Interviewer: The target is a bacterial methylated-DNA--protein-cysteine methyltransferase: MNNKLTSYYSSFNLSGIGFTIISSTAGIKNIVMNNSDINIRNSIRLRPDDPYLYDIRTQLKEYFSGGRKVFDLPLDLQGADFQLKVWRELLKIPYGETITYKELAKRLGDPKCIRAAAKANGANPIPIIVPCHRVIGSDGSLTGYAGGLEIKEKLLVLEGSRTSNLFVSASHL

The starting design is a 64-residue minibinder: QPIVLTRKQRHRGWRLFFRAIEIVRARYGPGDDDDEEALEETSRRARAIHRRLLRRALAAEARQ

In silico complex, binder last:
């Protein structure tokens, strides 16, 4: 079995975010947002218009426009067994819903693993498609996100699970 | 002729495209990723191979 597949990358801008997508023959390995210091050594550059890279861009564009709630793209999730368990649980969280880190730990079968689950959530290699942004603190705090809290809030507002701070501020006068 | 592909056919097409890239690189060399002309040529060759691989795969499905 191929344990080490060739990696490919392509970069593009969408919705104010600079994306770099890293892929293998098995699927998407990484989505990197707004980070020019990424390791693409030994990765083969592809054109953004190449087949299936176009599909990735199209599905992301549809998501950011509010028209797509479920992604249909192959994933090549790689990580430790516990990380894979966490990321597979994330995939079960529906668009427009959130859970707490405590609830995530319960779903993993060990309520004591909250910190480890949060660490694995933050180490998610394929943000947006694997929806780590849908996990929040028990007090509603966002706590952390690989692409920054601004992007996490943007995604939650887009999905309708969080109200914009500007709107909430106005309604509390 | 474009057709609507099923989810399974799109995922197979994904694998076949990267297979086509591997075939081009094995036949013509890896090229220089910083050379835009080489990148375009690799893409052109890979797209041609990919179309053939995908058509063959879809034809095999239709026989089943």
């Amino acid at each position: 079995m191929n344990n080490k597949l060739t990696s490919y990358y392509s970069s593009f801008n969408l919705s104010g975010i600079g994306f770099t997508i890293i892929s293998s023959t098995a699927g998407i390995k990484n989505i990197v947002m707004n980070n020019s210091d990424i390791n693409i050594r030994n990765s083969i550059r592809l054109r953004p218009d190449d087949p299936y890279l176009y599909d990735i861009r199209t599905q992301l564009k549809e998501y950011f426009s509010g028209g797509r709630k479920v992604f249909d793209l192959p994933l090549d999730l790689q990580g430790a067994d516990f990380q894979l368990k966490v990321w597979r649980e994330l995939l079960k969280i529906p668009y427009g819903e959130t859970i707490t880190y405590k609830e995530l730990a319960k779903r993993l079968g060990d309520p004591k693993c909250i910190r480890a689950a949060a660490k694995a959530n933050g180490a998610n290699p394929i943000p947006i498609i694997v929806p780590c942004h849908r996990v929040i603190g028990s007090d509603g705090s966002l706590t952390g996100y690989a692409g920054g809290l601004e992007i996490k809030e943007k995604l939650l507002v887009l999905e309708g699970s969080r109200t914009s701070n500007l709107f909430v501020s106005a309604s509390h006068l | 002729q474009p057709i609507v592909l099923t989810r399974k056919q799109r995922h197979r097409g994904w694998r076949l495209f990267f297979r086509a890239i591997e075939i081009v690189r094995a036949r013509y060399g890896p090229g220089d990723d910083d050379d835009e002309e080489a990148l375009e040529e690799t893409s052109r060759r890979a797209r041609a191979i990919h179309r053939r691989l995908l058509r063959r795969a879809l034809a095999a499905e239709a026989r089943q």

Where do they meet?

Designer: The binder's first helix lies along the target's Tyr8, Tyr52, Asp72 and Pro74. Its loop and second helix face the target's Arg45, Arg47, Asp50 and Pro51. Every structure, gain, loss and tie here is a computational estimate, with nothing measured.

Interviewer: We start with Trp14Met and Phe18Leu in the binder's first helix. Trp14 touches target Tyr52, Ile56 and Pro74 and hydrogen-bonds to the backbone of Ser24 and Thr25; Phe18 touches target Tyr8, Thr25 and Leu46. Does the pair improve complementarity?

Designer: Yes, predicted binding improves greatly, making this the incumbent, our best so far. Met14 loses those hydrogen bonds but keeps much of the hydrophobic packing, and Leu18 meets target Tyr8 and Tyr52. Smaller side chains may seat the helix better, though neither earns individual credit.

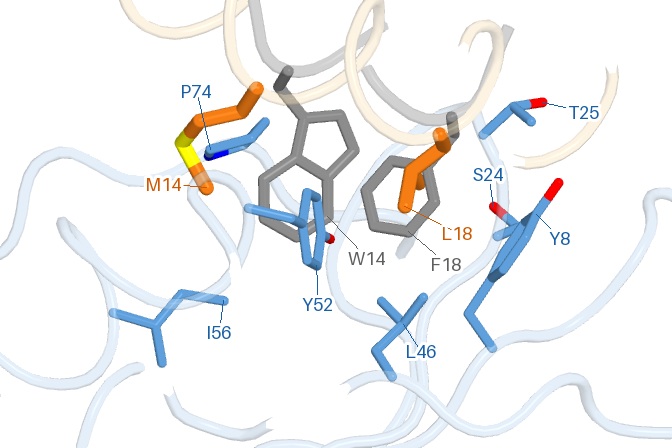
Trp14Met and Phe18Leu near target Tyr8, Tyr52 and Ile56, with old side chains gray, new ones orange and target residues blue. Here and below, any dashes link polar atoms that lie close in one sampled model; the text goes by what most predictions agree on, which may be fewer bonds.

Interviewer: Next come Arg7Leu, Arg25Met, Leu39Lys and Glu40Asp. Arg7 salt-bridges target Asp72, Arg25 touches target Ile44, and Leu39 and Glu40 lie against target Arg47. Is binding tightened or loosened?

Designer: Much loosened, by the prediction, which finds no reliable placement. Lysine beside the target's arginines may be repelled, but any of the four could contribute.

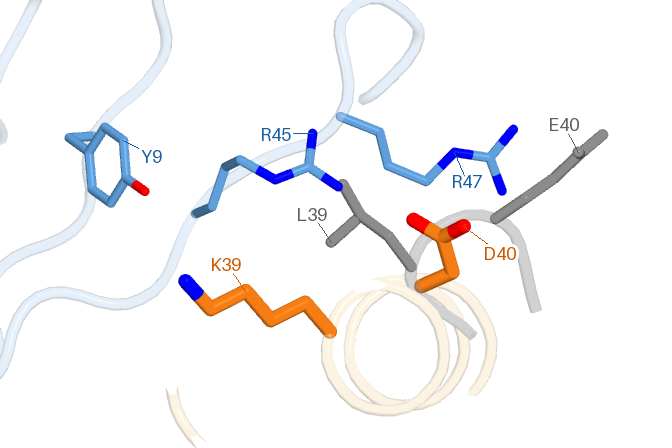
Leu39Lys and Glu40Asp with target Arg45 and Arg47.

Interviewer: Take Phe17Trp, Leu18Glu, Leu39Met and Glu40Gln. Phe17 covers target Asp50, Pro51 and Tyr52, Leu18 meets both target tyrosines, and the others touch target Arg47. Is this variant an improvement?

Designer: No, a large predicted regression, with no convincing docking. Burying glutamate against aromatic rings is one plausible cost.

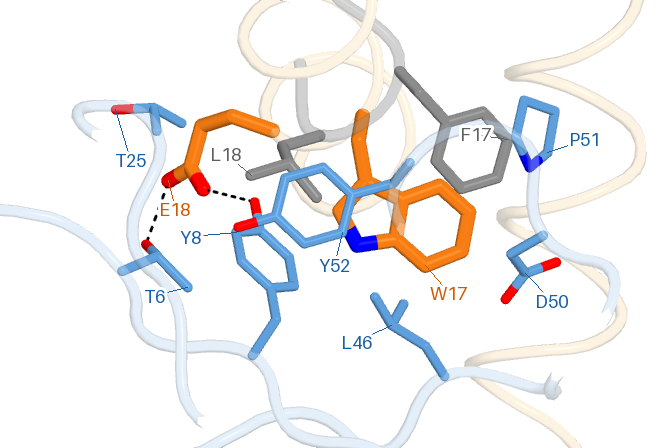
Phe17Trp and Leu18Glu with target Tyr8, Pro51 and Tyr52.

Interviewer: Glu22, in the first helix, hydrogen-bonds to target Tyr8. Does Glu22His improve the fit?

Designer: No, predicted binding is essentially unchanged, so the incumbent stays. His22 touches target Met1 instead, suggesting the hydrogen bond is dispensable.

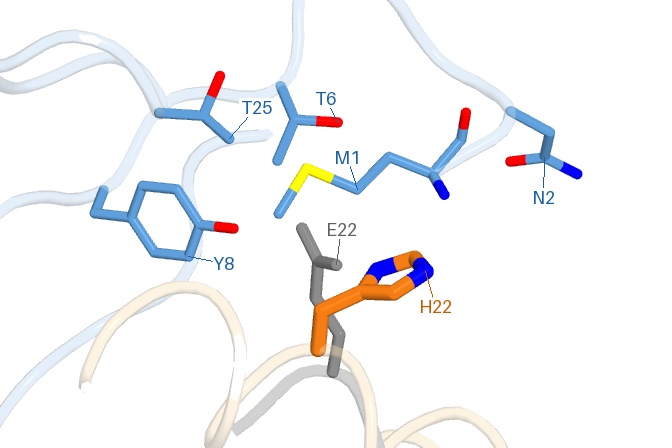
Glu22His with target Met1 and Tyr8.

Interviewer: Phe17Leu and Leu18Tyr swap the aromatic and aliphatic residues facing target Pro51, Tyr52 and Tyr8. Tighter or looser?

Designer: Far looser, by the look of the model, which cannot settle on a binding mode. Each spot may need its own shape, beyond simple hydrophobicity.

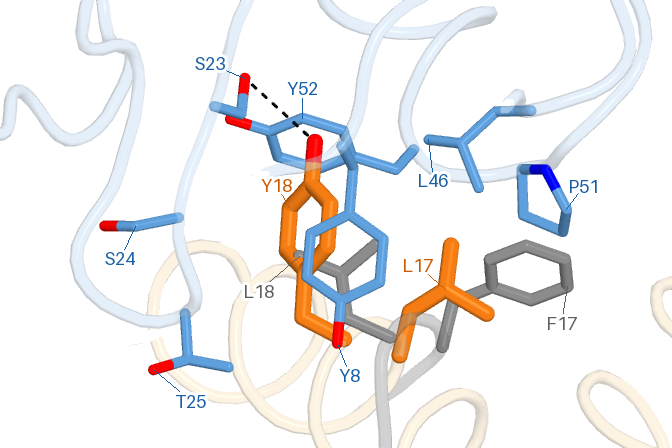
Phe17Leu and Leu18Tyr with target Tyr8, Pro51 and Tyr52.

Interviewer: Leu18Pro alters only the residue against target Tyr8 and Tyr52. Does that represent an improvement?

Designer: No, a large computed regression. Pro18 still touches both and adds a backbone hydrogen bond to Tyr8, but proline lacks an amide hydrogen and probably strains the helix.

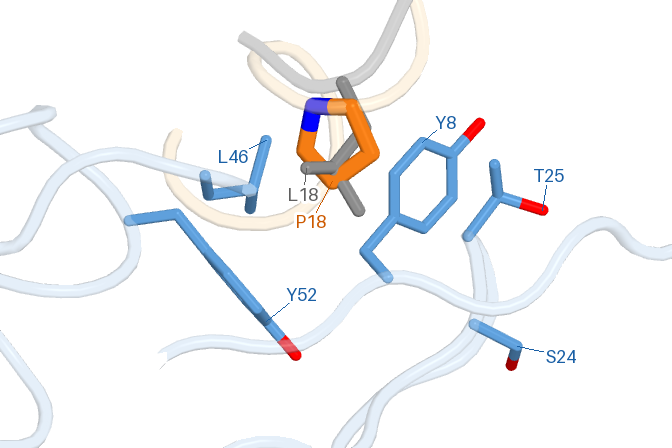
Leu18Pro with target Tyr8 and Tyr52.

Interviewer: His50, in the second helix, only grazes target Pro51. Does His50Tyr improve complementarity?

Designer: Yes, predicted binding improves, and this becomes the incumbent. Tyr50 rests against Pro51, and binder Ser43 gains contact with target Arg47. Aromatic rings pack well on proline, and the larger ring probably reaches it better.

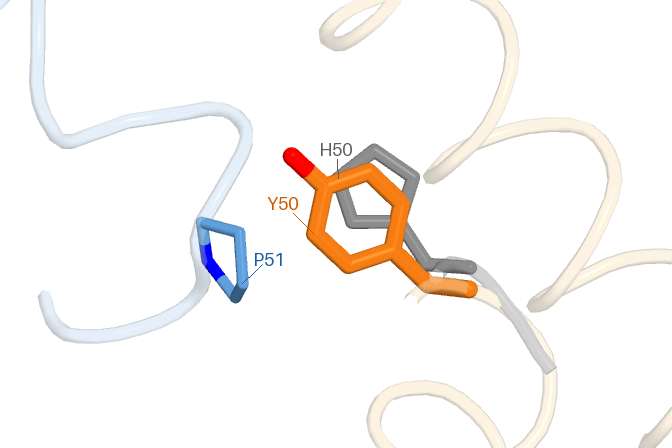
His50Tyr with target Pro51.

Interviewer: Now Gln1Met, His11Phe, Glu22His and Asp34Gln. His11 hydrogen-bonds to target Asp72 and touches Leu73 and Pro74, Glu22 bonds to target Tyr8, and the two loop residues have no lasting contacts. Tightened or loosened?

Designer: Tightened, according to the prediction, so all four carry forward. Phe11 lies across target Asp72, Leu73 and Pro74, His22 packs and hydrogen-bonds with target Tyr8, Gln34 skims the target, and Met1 stays free. Phenylalanine plausibly suits that largely nonpolar patch, but this trial cannot isolate it.

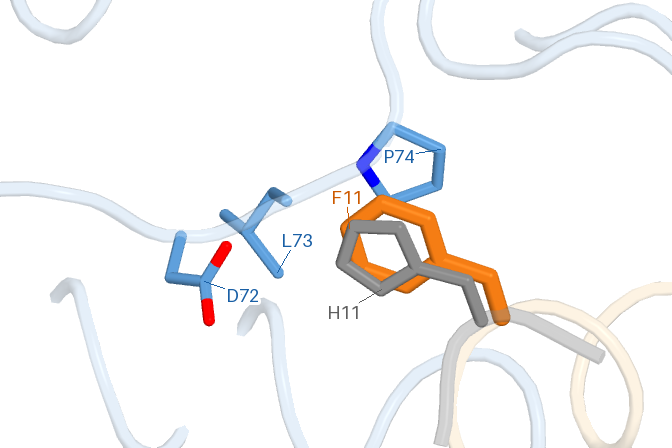
His11Phe with target Asp72, Leu73 and Pro74.

Interviewer: Leu18 now touches target Tyr8, Thr25 and Tyr52. Is the Leu18Met variant an improvement?

Designer: No, it is predicted to be far worse. Met18 keeps those neighbors and adds target Ser24, so the contacts don't explain it. Perhaps leucine's compact, branched shape matters.

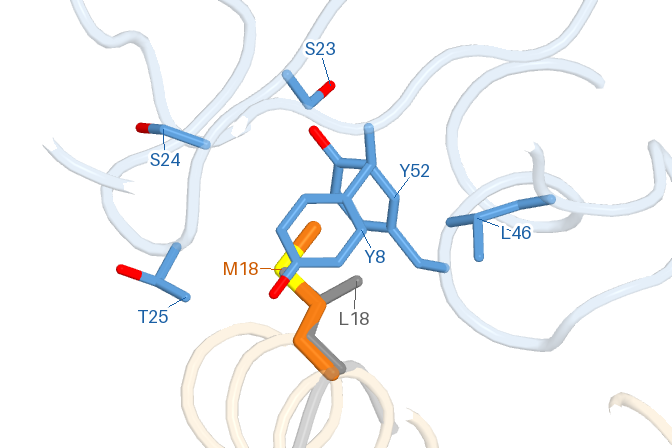
Leu18Met with target Tyr8, Ser24, Thr25 and Tyr52.

Interviewer: Consider Phe11Met, Leu18Phe, Arg25Asn and Glu36Lys. Phe11 covers target Asp72 through Pro74, Leu18 meets the tyrosines, Arg25 touches target Ile44, and Glu36 salt-bridges target Arg45. Is the fit better?

Designer: No, modelled binding worsens sharply. Met11 keeps only Pro74, and Asn25 and Lys36 disengage. Phe18 adds target Leu46, but binder Phe17 loses target Tyr52. Thinner packing and the reversed charge could both hurt.

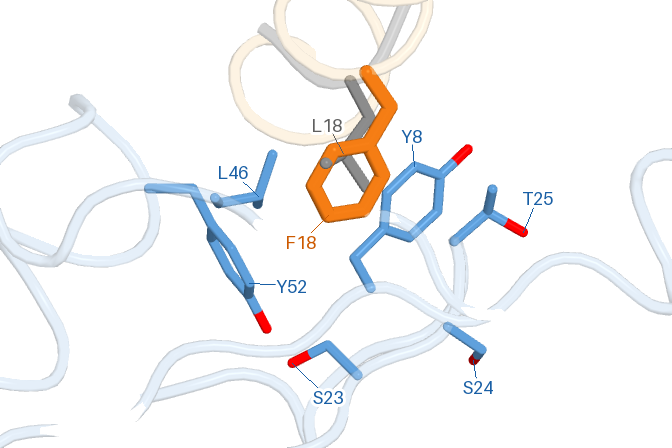
Leu18Phe with target Tyr8, Leu46 and Tyr52.

Interviewer: Phe11Trp and Arg25Val change the residues on target Asp72 through Pro74 and on target Ile44. Tighter or looser?

Designer: Looser, the model suggests. Both keep their partners, and Trp11 adds a hydrogen bond to Asp72's backbone. Binder Leu18 and His22 lose some packing, so the helix may shift unfavorably.

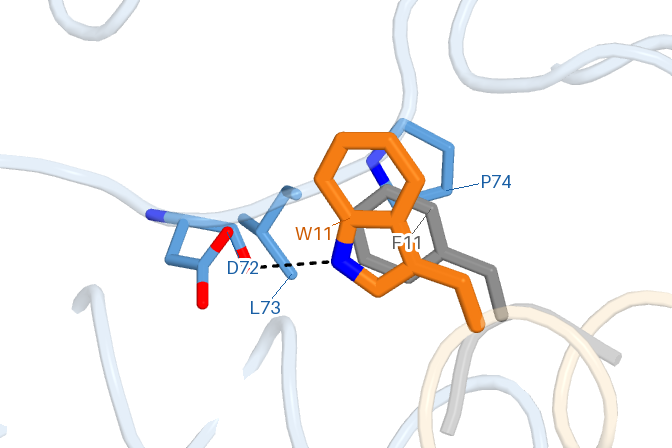
Phe11Trp with target Asp72, Leu73 and Pro74.

Interviewer: What about Phe17Asn, Asp33Arg, Glu36Pro and Leu39Val? Phe17 covers target Pro51 and Tyr52, while the others all contact target Arg45. An improvement?

Designer: No, a steep predicted regression, without a trustworthy complex. Losing an aromatic ring and stripping acids from around Arg45 are both plausible causes.

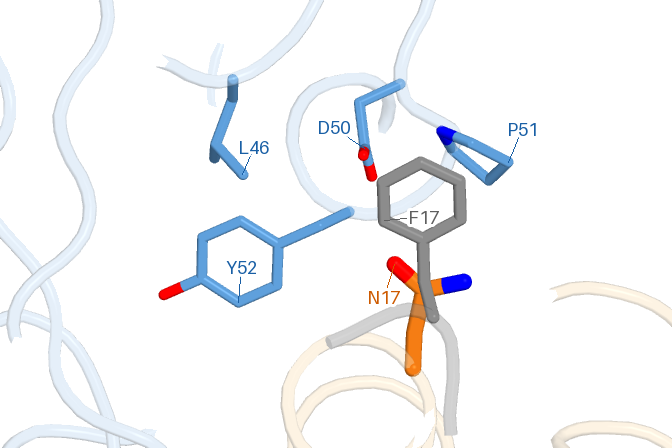
Phe17Asn with target Asp50, Pro51 and Tyr52.

Interviewer: Arg7 has its salt bridge to target Asp72. Does Arg7Thr improve complementarity?

Designer: No, computed binding is about the same, and Arg7 stays. Thr7 hydrogen-bonds to Asp72, apparently an adequate replacement.

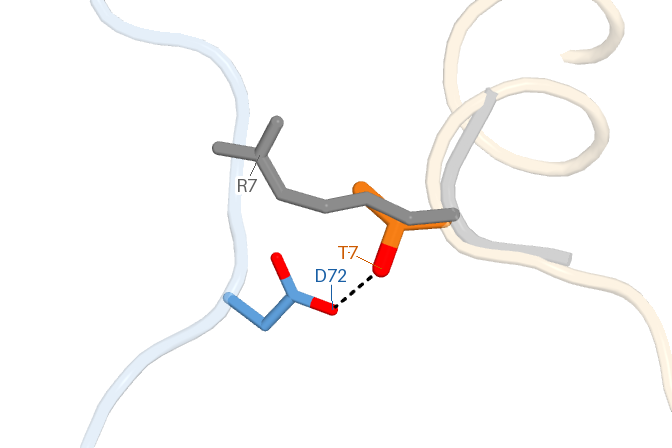
Arg7Thr with target Asp72.

Interviewer: With Phe11Asp replacing the ring over target Asp72, Leu73 and Pro74, is binding tightened or loosened?

Designer: Greatly loosened, in the prediction. Asp11 touches only Pro74. It probably sacrifices nonpolar packing while bringing a like charge near Asp72.

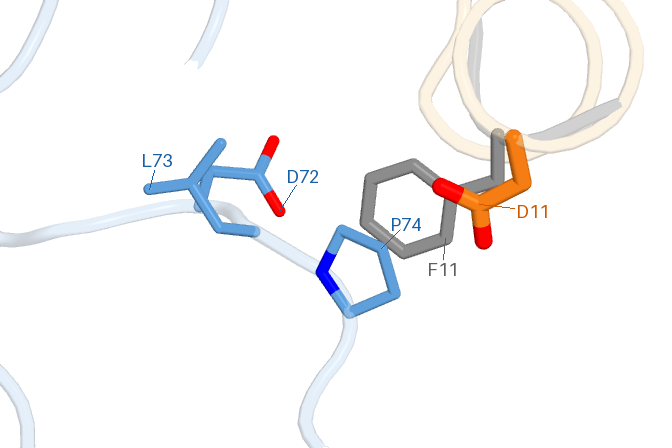
Phe11Asp with target Asp72, Leu73 and Pro74.

Interviewer: Next are Arg7Pro, Phe17Tyr, Glu36Asp and Ser43Gln. The old residues respectively bridge to target Asp72, cover target Pro51 and Tyr52, bridge to target Arg45, and hydrogen-bond to target Asp50. Is this variant better?

Designer: No, far worse as computed. Asp36 keeps its bridge, and Tyr17 and Gln43 add hydrogen bonds, but Pro7 cannot pair by charge and binder Phe11 loses target Asp72 and Leu73. The new bonds may not repay the lost packing.

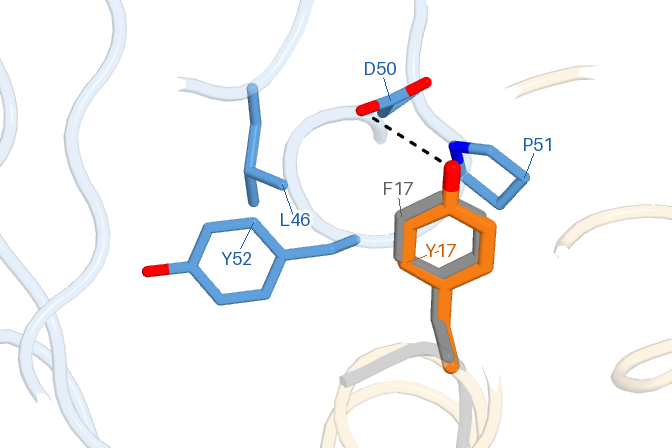
Phe17Tyr with target Asp50, Pro51 and Tyr52.

Interviewer: Take Val4Pro, Phe11His, Arg15Pro and Phe17Tyr. Val4 has no stable partner, Arg15 brushes target Thr25, and the phenylalanines cover target Pro74 and Pro51. Does complementarity improve?

Designer: No, predicted binding worsens greatly. His11 and Tyr17 hydrogen-bond to target Asp72 and Asp50 respectively, while the prolines add no contacts. Pro15 may distort the helix, though the blame cannot be divided.

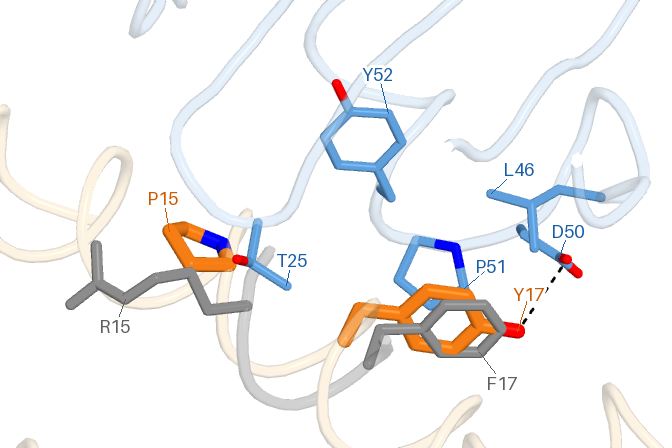
Phe17Tyr and Arg15Pro with target Thr25, Asp50 and Tyr52.

Interviewer: Gln34, in the loop, skims target Tyr9 and Arg45. With Gln34Asn, tighter or looser?

Designer: Seemingly neither, in the model, so the incumbent stands. Asn34 makes no persistent contact, suggesting this position contributes little.

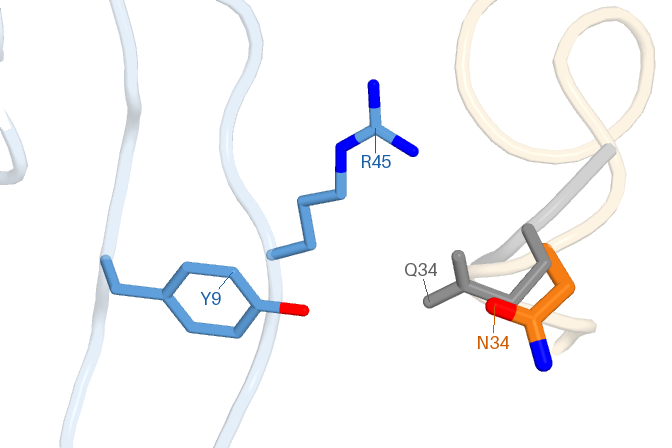
Gln34Asn with target Tyr9 and Arg45.

Interviewer: Its neighbor Asp33 packs against and hydrogen-bonds with target Arg45. Is Asp33Ala an improvement?

Designer: No, predicted binding is neither better nor worse, and Asp33 stays. Ala33 keeps the hydrogen bond made by its backbone, which may be the part that matters.

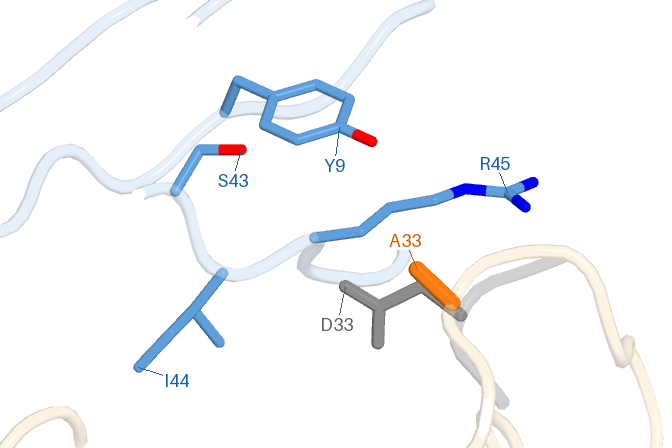
Asp33Ala with target Tyr9 and Arg45.

Interviewer: Which design comes out best?

Designer: The incumbent from the eighth trial, with a confidently modelled interface and far better predicted binding than the start. It carries Gln1Met, His11Phe, Trp14Met, Phe18Leu, Glu22His, Asp34Gln and His50Tyr: MPIVLTRKQRFRGMRLFLRAIHIVRARYGPGDDQDEEALEETSRRARAIYRRLLRRALAAEARQ

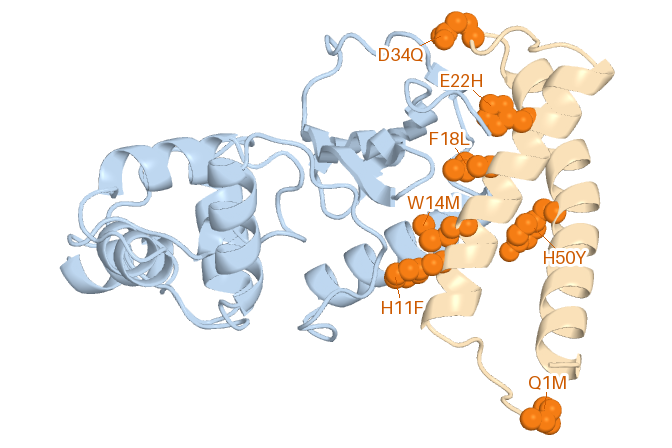
The final complex, with the target pale blue, the binder pale orange and side chains differing from the start as orange spheres.

Interviewer: So what does this target want from a binder?

Designer: The predictions favor a closely fitted hydrophobic face on the first helix: Phe11 over target Leu73 and Pro74, Met14 against target Tyr52 and Ile56, Phe17 on target Pro51 and Tyr52, and Leu18 against target Tyr8 and Tyr52. Single substitutions support Phe11 and Leu18, as they do the second helix's Tyr50 on target Pro51; Met14 and Phe17 are judged only in combinations.

Around that core, the best design pairs Arg10 with target Asp55 and Asp72, and Glu36 and Glu40 with target Arg45 and Arg47, though none is tested alone. Binder positions 7, 22, 33 and 34 tolerate the individual substitutions tried.

The predictions argue against an acid at binder position 11, proline within the interface helix, and even a mild swap like methionine at 18. Less certainly, they discourage positive charge facing the target's arginines. Extra contacts or hydrogen bonds alone do not signal tighter predicted binding.